Mutating an antibody Fv against a Shimia thalassica acetyltransferase

The target is ribosomal-protein-alanine acetyltransferase from Shimia thalassica.

Target sequence: MIPAGVLQFAPSTEASAIELAELRALAMKPGLTRLGRYDDTRVRSRFLETFSPEHTTQVLDNGLLAAFFVLREQDDHLLLDHLYVHPDWQGQNIGRRVINHVIDQSSTKGLPVRLMALKESPANQFYQSCGFHKTGETAFDILYERPLP

Starting Fv, numbered sequentially along each chain: VH: EVQLQESGPSLVKPSQTLSLTCSVTGDSFDDEFYSWIRKFPGNKLEYMGYIFSSGKTYYHPSLKSRISITRDTSKNQHYLQLSSVTTEDTATYYCANSFLPYWGEGTLVTVSA VL: DIVLTQSPATLSVTPGDSVSLSCRASQSIRNALHWYQQKSHESPRLLIKYANERMSGIPSRFSGSGSGTDFTLSINSVETEDFGMYFCQQSLRFPLTFGGGTKLEIK

Computed backbone of the complex, before any changes:
Amino acid sequence: MIPAGVLQFAPSTEASAIELAELRALAMKPGLTRLGRYDDTRVRSRFLETFSPEHTTQVLDNGLLAAFFVLREQDDHLLLDHLYVHPDWQGQNIGRRVINHVIDQSSTKGLPVRLMALKESPANQFYQSCGFHKTGETAFDILYERPLP
Amino acid sequence: EVQLQESGPSLVKPSQTLSLTCSVTGDSFDDEFYSWIRKFPGNKLEYMGYIFSSGKTYYHPSLKSRISITRDTSKNQHYLQLSSVTTEDTATYYCANSFLPYWGEGTLVTVSA
Amino acid sequence: DIVLTQSPATLSVTPGDSVSLSCRASQSIRNALHWYQQKSHESPRLLIKYANERMSGIPSRFSGSGSGTDFTLSINSVETEDFGMYFCQQSLRFPLTFGGGTKLEIK
């Protein structure tokens, strides 16, 4: 018998907005606390103000929110705007499974995938391992693209 | 700290539009949002909706066809309008900031012919 | 909508008693449960956020516990100033919802 762990990719709704903000806050709290910049209200409000349910996909494990991501179609690329994995699902390759899903969308639409990661974040090594390569940087971020296969 | 104060008419006739103002003082920054909540006779609380400084709103689904929340940034005010009211809309109306740590004093609105 | 059921509806006690107020959610809300006190003619006051995080200035006799669907507000050694209404509120999903309240009154 295969244990539970089959992930469901489901669209988001406005009703889930707070739950997603809570996941983002949980994922960001260690880093923001180290910088002395964590605030309960701000970390949630910044997400909620720009939340777009039609571009947001929830990743559910037996109905529990394991991760979510935001994917926006631009004229010449897909923008992966957010990807957060709940700490309780760390080490279970949830991030890579999301990227594989996004890569399938990239192939279907004929568009490369772009994203940004904060400088010195562990996410940089992860995205590189998924086939993303650096295309530039800003003061705070590294810019990445994964071209069409 | 933020301070909030509701104002508006205390009596509204059925079928009319209820209009309330939330005046905000001591606000610390622009990225907070403001909520409207009402308390019915019998102590039932209902979250009605919110508005961000950007103008983005959320409305309780049961009120969506009748509710409007707007703002005037220059006056630090937020407005609630509820159309086609009935006696079931009689309640004390509160405004509150963000995730509800601070509430206004509340204002009782009675809907009666 | 997530329904919060508070029990008991009324709790009559003598100052010095210790009490527990219950809030049960219709589905898991993890730790996204908050407790408010409302005294007569006052606005609600946030006591506990996220199930067990006491707000600054709230006496240590107030404590919260629980996760998932079952939550408890405990008041050790009730004082005369504690009488009033207590509401739970969830913030996991919009619309935000409140429980029906527990009235804490003097016996």

All structures and binding outcomes here are computed predictions, with no experimental measurement behind them.

Q: Is the variant with VH S54Y and VH Y58K predicted to weaken or strengthen the binder's association with the target?

A: It is predicted to weaken it. Beforehand, VH Ser54 rests against target Glu49 and VH Tyr58 against target Glu14; afterwards, the complex cannot be modelled reliably. Crowding at position 54 or loss of the ring at 58 could be responsible. The starting Fv remains the working design.

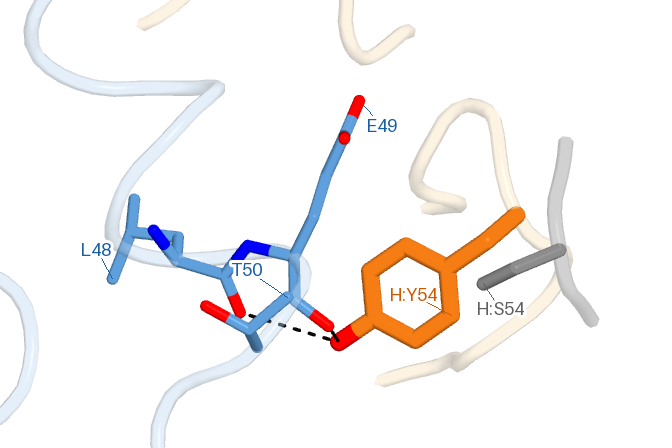
VH S54Y is shown near target Leu48, Glu49 and Thr50, with the old side chain gray, the new one orange and target residues blue. These views use one predicted model apiece and draw its polar contacts as dashes; the text goes by what most predictions agree on, which may be fewer bonds.

Q: Do VH F52L and VL K49P give better predicted affinity than the working design has?

A: No, predicted affinity is poorer, and both are dropped. VH Phe52 covers target Ser45, Leu48 and Glu49, while the framework residue VL Lys49 forms a salt bridge with target Asp40. The variant has no dependable binding geometry. Leucine offers less surface, and proline removes the charge and may strain the framework, so either could contribute.

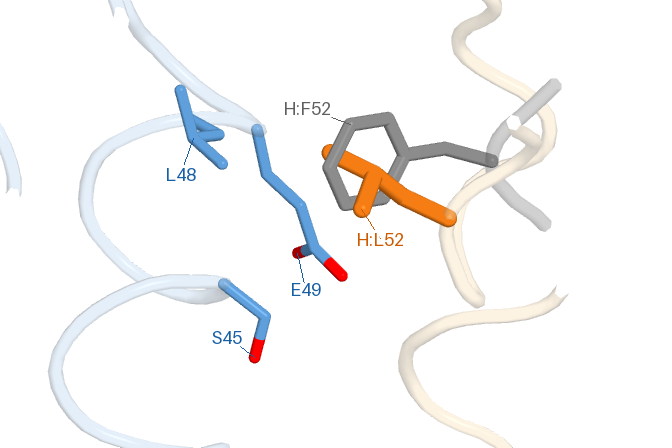
VH F52L is shown with target Ser45, Leu48 and Glu49.

Q: Is the variant with VL R30T and VL Y50W expected to hold the target more tightly?

A: Seemingly not; its predicted grip loosens, and the working design stands. VL Arg30 pairs with the charge of target Glu19, and VL Tyr50 lies against and hydrogen-bonds to target Glu22 and Arg44. The variant's placement is uncertain, but threonine cannot supply the charge and tryptophan lacks the hydroxyl, which may explain the decline.

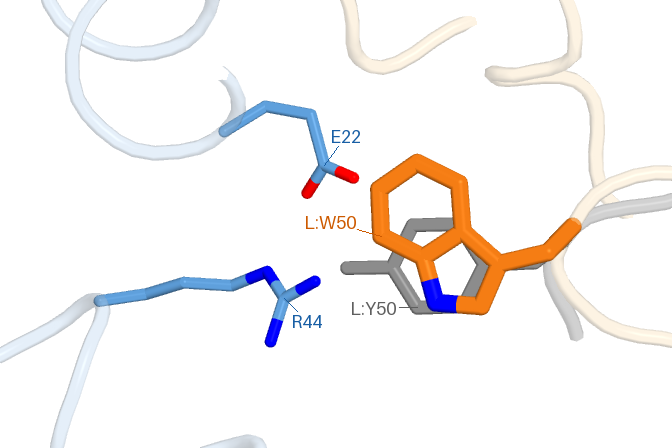
VL Y50W is shown with target Glu22 and Arg44.

Q: Does VL L92D strengthen or weaken the modelled complex?

A: It weakens the modelled complex and is discarded. VL Leu92 leans on target Glu19, and their backbones share a hydrogen bond. With aspartate, no trustworthy arrangement emerges. A likely reason is that it gives up nonpolar surface and puts a negative charge beside the glutamate.

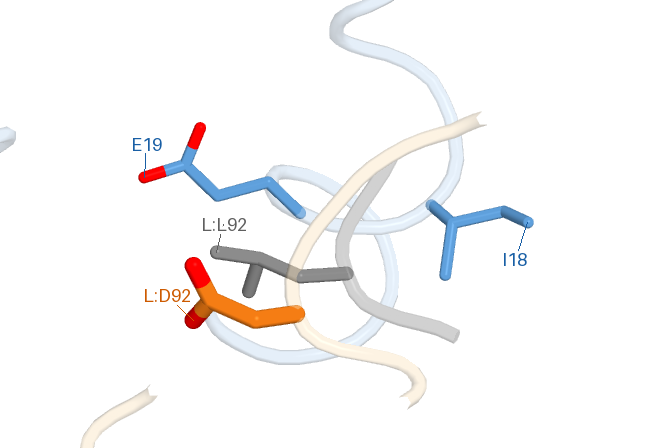
VL L92D is shown with target Ile18 and Glu19.

Q: Should VL A32L go forward in affinity maturation?

A: Yes; it is predicted to boost binding and joins the working design. VL Ala32 makes no consistent contact, whereas leucine reaches target Glu22. Elsewhere, VH Phe33 gains contact with target Leu48. The longer side chain probably fills space that alanine leaves empty, since even a glutamate has methylene groups to lie against.

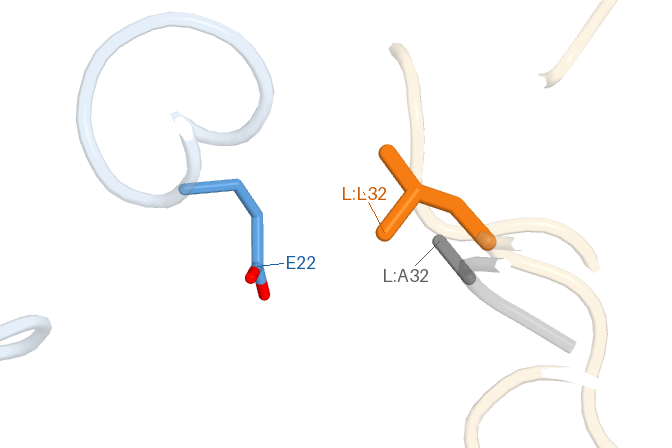
VL A32L is shown with target Glu22.

Q: Do VH D31A and VL R93K weaken or strengthen the predicted association?

A: They weaken the predicted association greatly, and neither is kept. VH Asp31 touches target Arg42, makes a backbone hydrogen bond to target Ser45 and forms a salt bridge with target Arg46, while VL Arg93 rests on target Ala15. The variant cannot be placed with confidence. Alanine removes a charge suited to two arginines, and lysine lacks arginine's broad, flat tip, but this round cannot separate their effects.

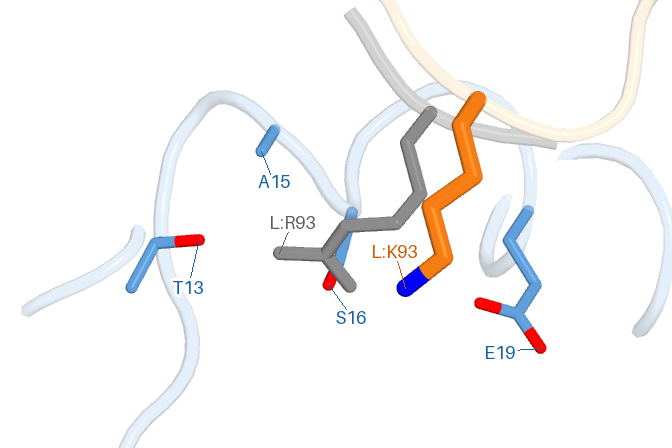
VL R93K is shown with target Thr13, Ala15, Ser16 and Glu19.

Q: Does VH F52V give better computed affinity than the working design has?

A: No, computed affinity is poorer, so VH Phe52 stays. Its ring spans target Ser45, Leu48 and Glu49, whereas valine reaches only Glu49. VH Ser53 gains a hydrogen bond to that glutamate, but VH Lys56 stops lying against it, and both VH Lys56 and VH Phe99 lose contact with target Leu48. Valine appears too short for this site.

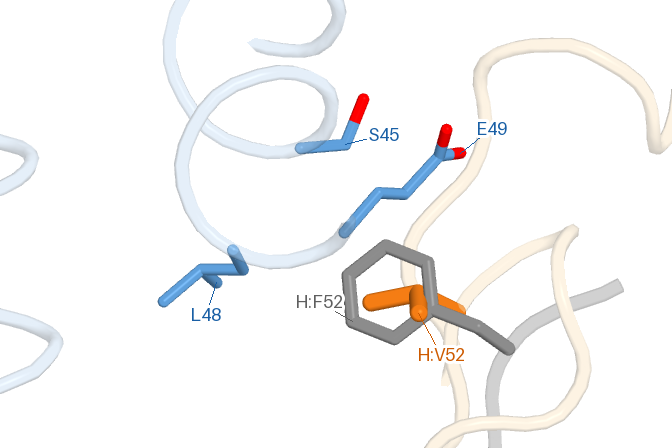
VH F52V is shown with target Ser45, Leu48 and Glu49.

Q: Is the variant with VH P101S and VL L92I expected to hold the target more tightly?

A: Seemingly yes; its predicted grip tightens, and both mutations are carried forward. Neither proline nor serine at VH 101 touches the target steadily, and VL Ile92 keeps leucine's packing and backbone hydrogen bond with target Glu19. VH Phe99 gains contact with target Thr41, while VH Ser54 stops resting on target Glu49. These shifts do not clearly explain the gain or assign it to either mutation.

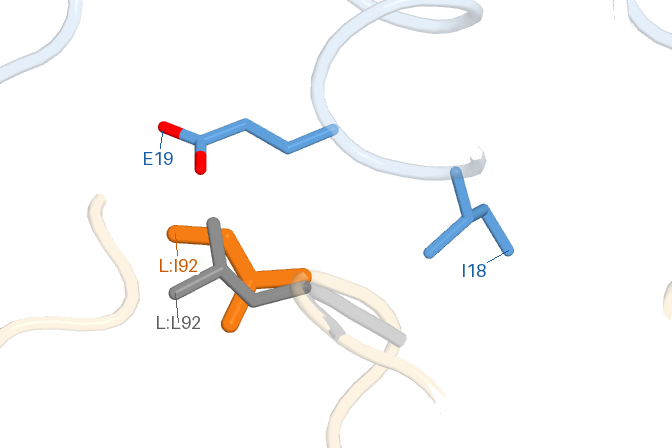
VL L92I is shown with target Ile18 and Glu19.

Q: Do VL I92L and VL R93T strengthen or weaken the modelled complex?

A: They weaken the modelled complex severely and are rejected. VL Ile92 engages target Glu19, and VL Arg93 lies on target Ala15 and hydrogen-bonds to target Ser16; the variant yields no reliable structure. Leucine makes the same contacts at position 92 in earlier designs, so suspicion falls on losing the long arginine, although the reversal may also matter.

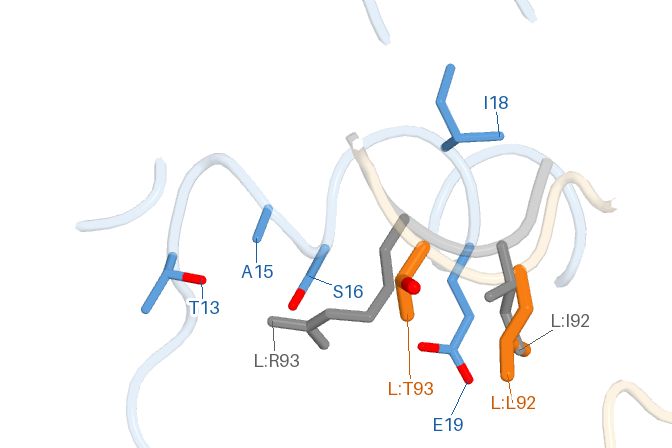
VL I92L and VL R93T are shown with target Thr13, Ala15, Ser16, Ile18 and Glu19.

Q: Should VH F99Q and VL Y50R go forward in affinity maturation?

A: No; they are predicted to undermine binding badly. VH Phe99 presses on target Thr41 and Arg44, while glutamine only grazes Thr41. At VL 50, arginine trades tyrosine's hydrogen bonds to target Glu22 and Arg44 for a salt bridge with target Asp40, and brings its positive charge close to Arg44. VL Leu96 gains contact with target Ile18, but VH Asp31 loses its salt bridge to target Arg42. Lost aromatic packing and charge repulsion plausibly outweigh the gains.

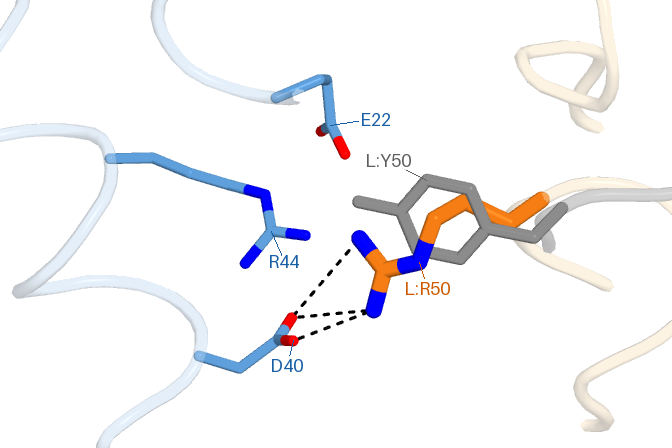
VL Y50R is shown with target Glu22, Asp40 and Arg44.

Q: Does the variant with VH S53K and VL F94L weaken or strengthen the predicted association?

A: It strengthens the predicted association and becomes the working design. VH 53 has no lasting target contact before or after. VL Leu94 keeps phenylalanine's backbone hydrogen bond with target Ala15 and its contact with target Ile18, and now also nestles against Ala15. VH Ser54 and VH Tyr58 regain packing with target Glu49 and Glu14, respectively. Leucine may let the Fv sit more snugly, but neither mutation is tested alone.

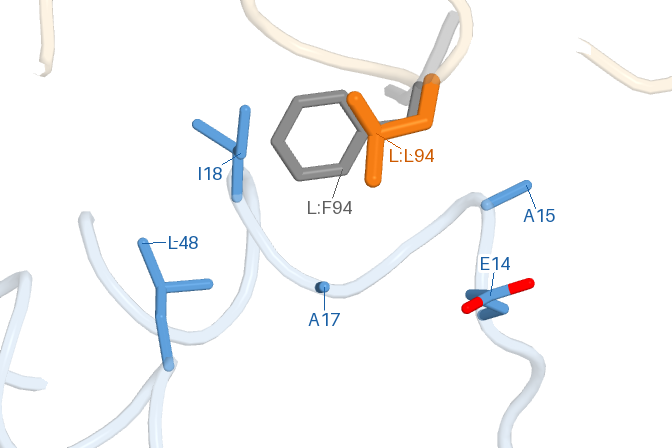
VL F94L is shown with target Glu14, Ala15, Ala17, Ile18 and Leu48.

Q: Does VH F52I give better predicted affinity than the working design has?

A: No, predicted affinity is about equal, and phenylalanine is retained. Isoleucine gives up target Ser45 but still meets target Leu48 and Glu49. That glutamate gains backbone hydrogen bonds from VH Lys53 and VH Ser54, while losing packing with VH Ser54 and its contacts with VH Lys56. Since valine misses target Leu48 and fares worse, reaching that residue may matter more than having a ring.

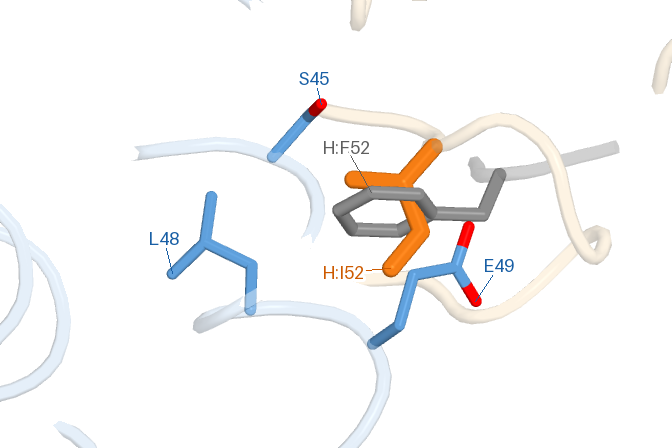
VH F52I is shown with target Ser45, Leu48 and Glu49.

Q: Is the variant with VH K56Y and VL Y50Q expected to hold the target more tightly?

A: Seemingly not; its predicted grip loosens sharply, and both are dropped. VH Lys56 hydrogen-bonds to the backbone of target Leu48, Glu49 and Phe51, which tyrosine merely brushes. Glutamine likewise scarcely reaches target Glu22 and Arg44, the partners of VL Tyr50. VH Glu32 picks up target Ser45, but VH Asp31 lets go of it and of target Arg42. Lysine's amino group suits the exposed carbonyls at a helix end, so lost hydrogen bonds at either mutated site could be costly.

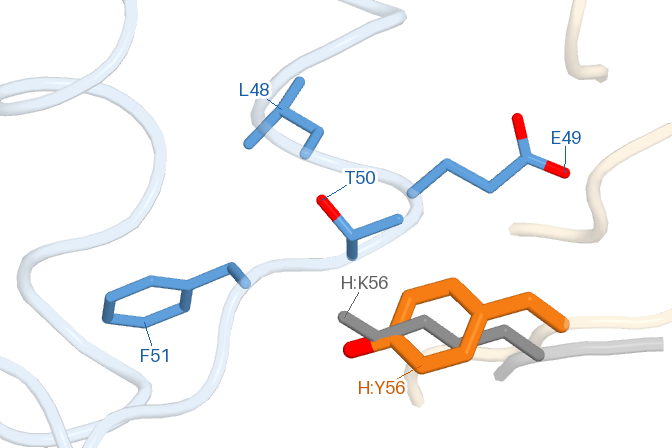
VH K56Y is shown with target Leu48, Glu49, Thr50 and Phe51.

Q: Does VL L94I strengthen or weaken the modelled complex?

A: It weakens the modelled complex greatly, so VL Leu94 stays. Both side chains lie against target Ala15 and Ile18, and the backbone hydrogen bond with Ala15 persists, so the contacts do not explain the result. Isoleucine branches closer to the backbone than leucine or phenylalanine and might strain the loop, but that is conjecture.

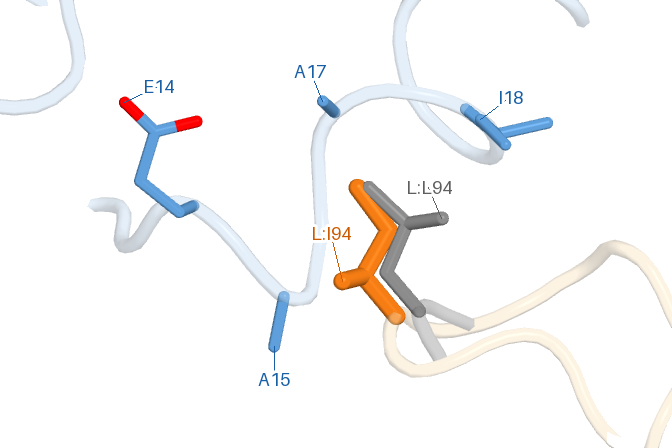
VL L94I is shown with target Glu14, Ala15, Ala17 and Ile18.

Q: Should VH S54G and VL S91E go forward in affinity maturation?

A: No; they are predicted to undermine binding. Glycine loses the hydrogen bond and most of the contact between VH Ser54 and target Glu49. VL Ser91 only skims target Ile18 and Glu19, whereas glutamate presses on Ile18, perhaps an unfavorable place for a charge. VH Asp31 also releases target Arg42 and Ser45. VH Asp30 takes over the Arg42 salt bridge and touches target Thr41, but sits near the like charge of target Asp39.

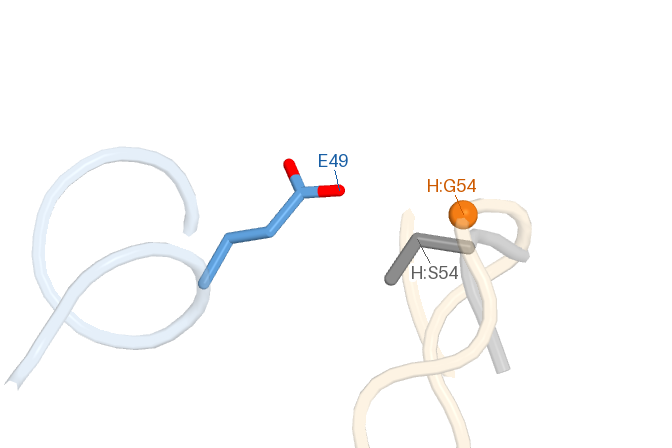
VH S54G is shown with target Glu49.

Q: Does the VL R93I variant weaken or strengthen the predicted association?

A: It weakens the predicted association and is set aside. Isoleucine preserves arginine's contact with target Ala15 but cannot make its hydrogen bond to target Ser16. Meanwhile VH Phe29 replaces VH Asp31 against target Arg42, and that salt bridge disappears. This single mutation suggests that nonpolar contact alone is not enough at VL 93.

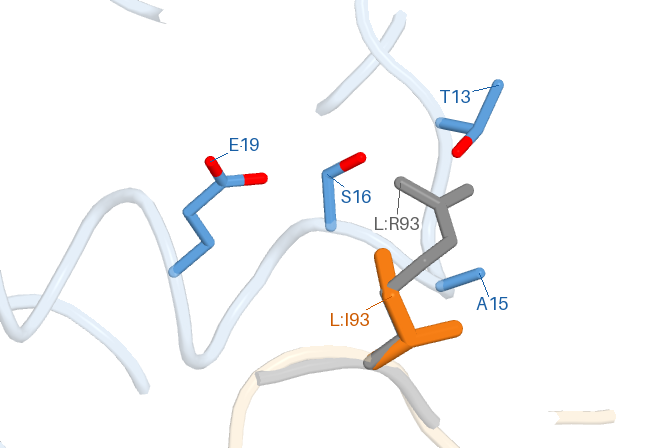
VL R93I is shown with target Thr13, Ala15, Ser16 and Glu19.

Q: Does VH F33N give better computed affinity than the working design has?

A: No, computed affinity is far poorer, and VH Phe33 stays. Its ring covers target Ser45 and Leu48, whereas asparagine offers only a hydrogen bond to Ser45. VH Ser54 gains a backbone hydrogen bond to target Glu49, but VH Asp31 loses target Arg42 and Ser45. The new polar contacts apparently cannot make up for these losses.

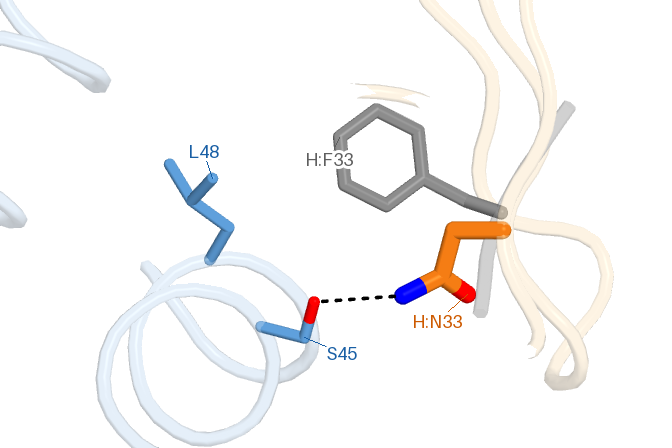
VH F33N is shown with target Ser45 and Leu48.

The best design overall carries VH S53K and P101S with VL A32L, L92I and F94L. It is predicted to bind far better than the starting Fv, and its interface is modelled with confidence.

Final Fv: VH: EVQLQESGPSLVKPSQTLSLTCSVTGDSFDDEFYSWIRKFPGNKLEYMGYIFKSGKTYYHPSLKSRISITRDTSKNQHYLQLSSVTTEDTATYYCANSFLSYWGEGTLVTVSA VL: DIVLTQSPATLSVTPGDSVSLSCRASQSIRNLLHWYQQKSHESPRLLIKYANERMSGIPSRFSGSGSGTDFTLSINSVETEDFGMYFCQQSIRLPLTFGGGTKLEIK

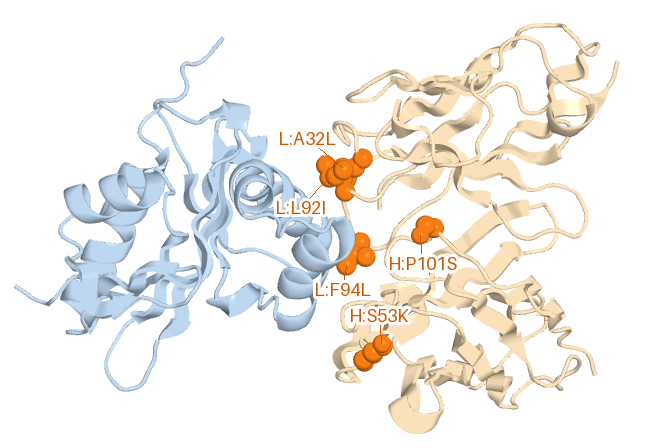
The final complex is shown with the target pale blue, the binder pale orange and the side chains that differ from the start as orange spheres.

Along the target helix from Asp40 to Thr50, the predictions favor sizeable hydrophobic side chains that reach Leu48: phenylalanine at VH 33, phenylalanine or isoleucine at VH 52, and probably phenylalanine at VH 99. Around these they favor matched polar partners: VH Asp31 for target Arg42 and Arg46, VH Ser54 for target Glu49, VH Lys56 for the backbone at the helix end, VL Lys49 for target Asp40, and VL Tyr50 between target Glu22 and Arg44. Support for these polar residues and for VH Phe99 comes from paired mutations, so their individual importance is less certain.

Along the target helix from Glu14 to Glu22, the predictions favor leucine at VL 32 and VL 94 and arginine at VL 93. Isoleucine at VL 92 belongs to a favorable pair, as do VH Lys53 and VH Ser101 in their respective rounds, though these last two make no steady target contact. The predictions disfavor a negative charge at VL 92, a small polar residue at VH 33, valine at VH 52 and isoleucine at VL 93 or VL 94. Even leucine and isoleucine need to be judged separately at each site.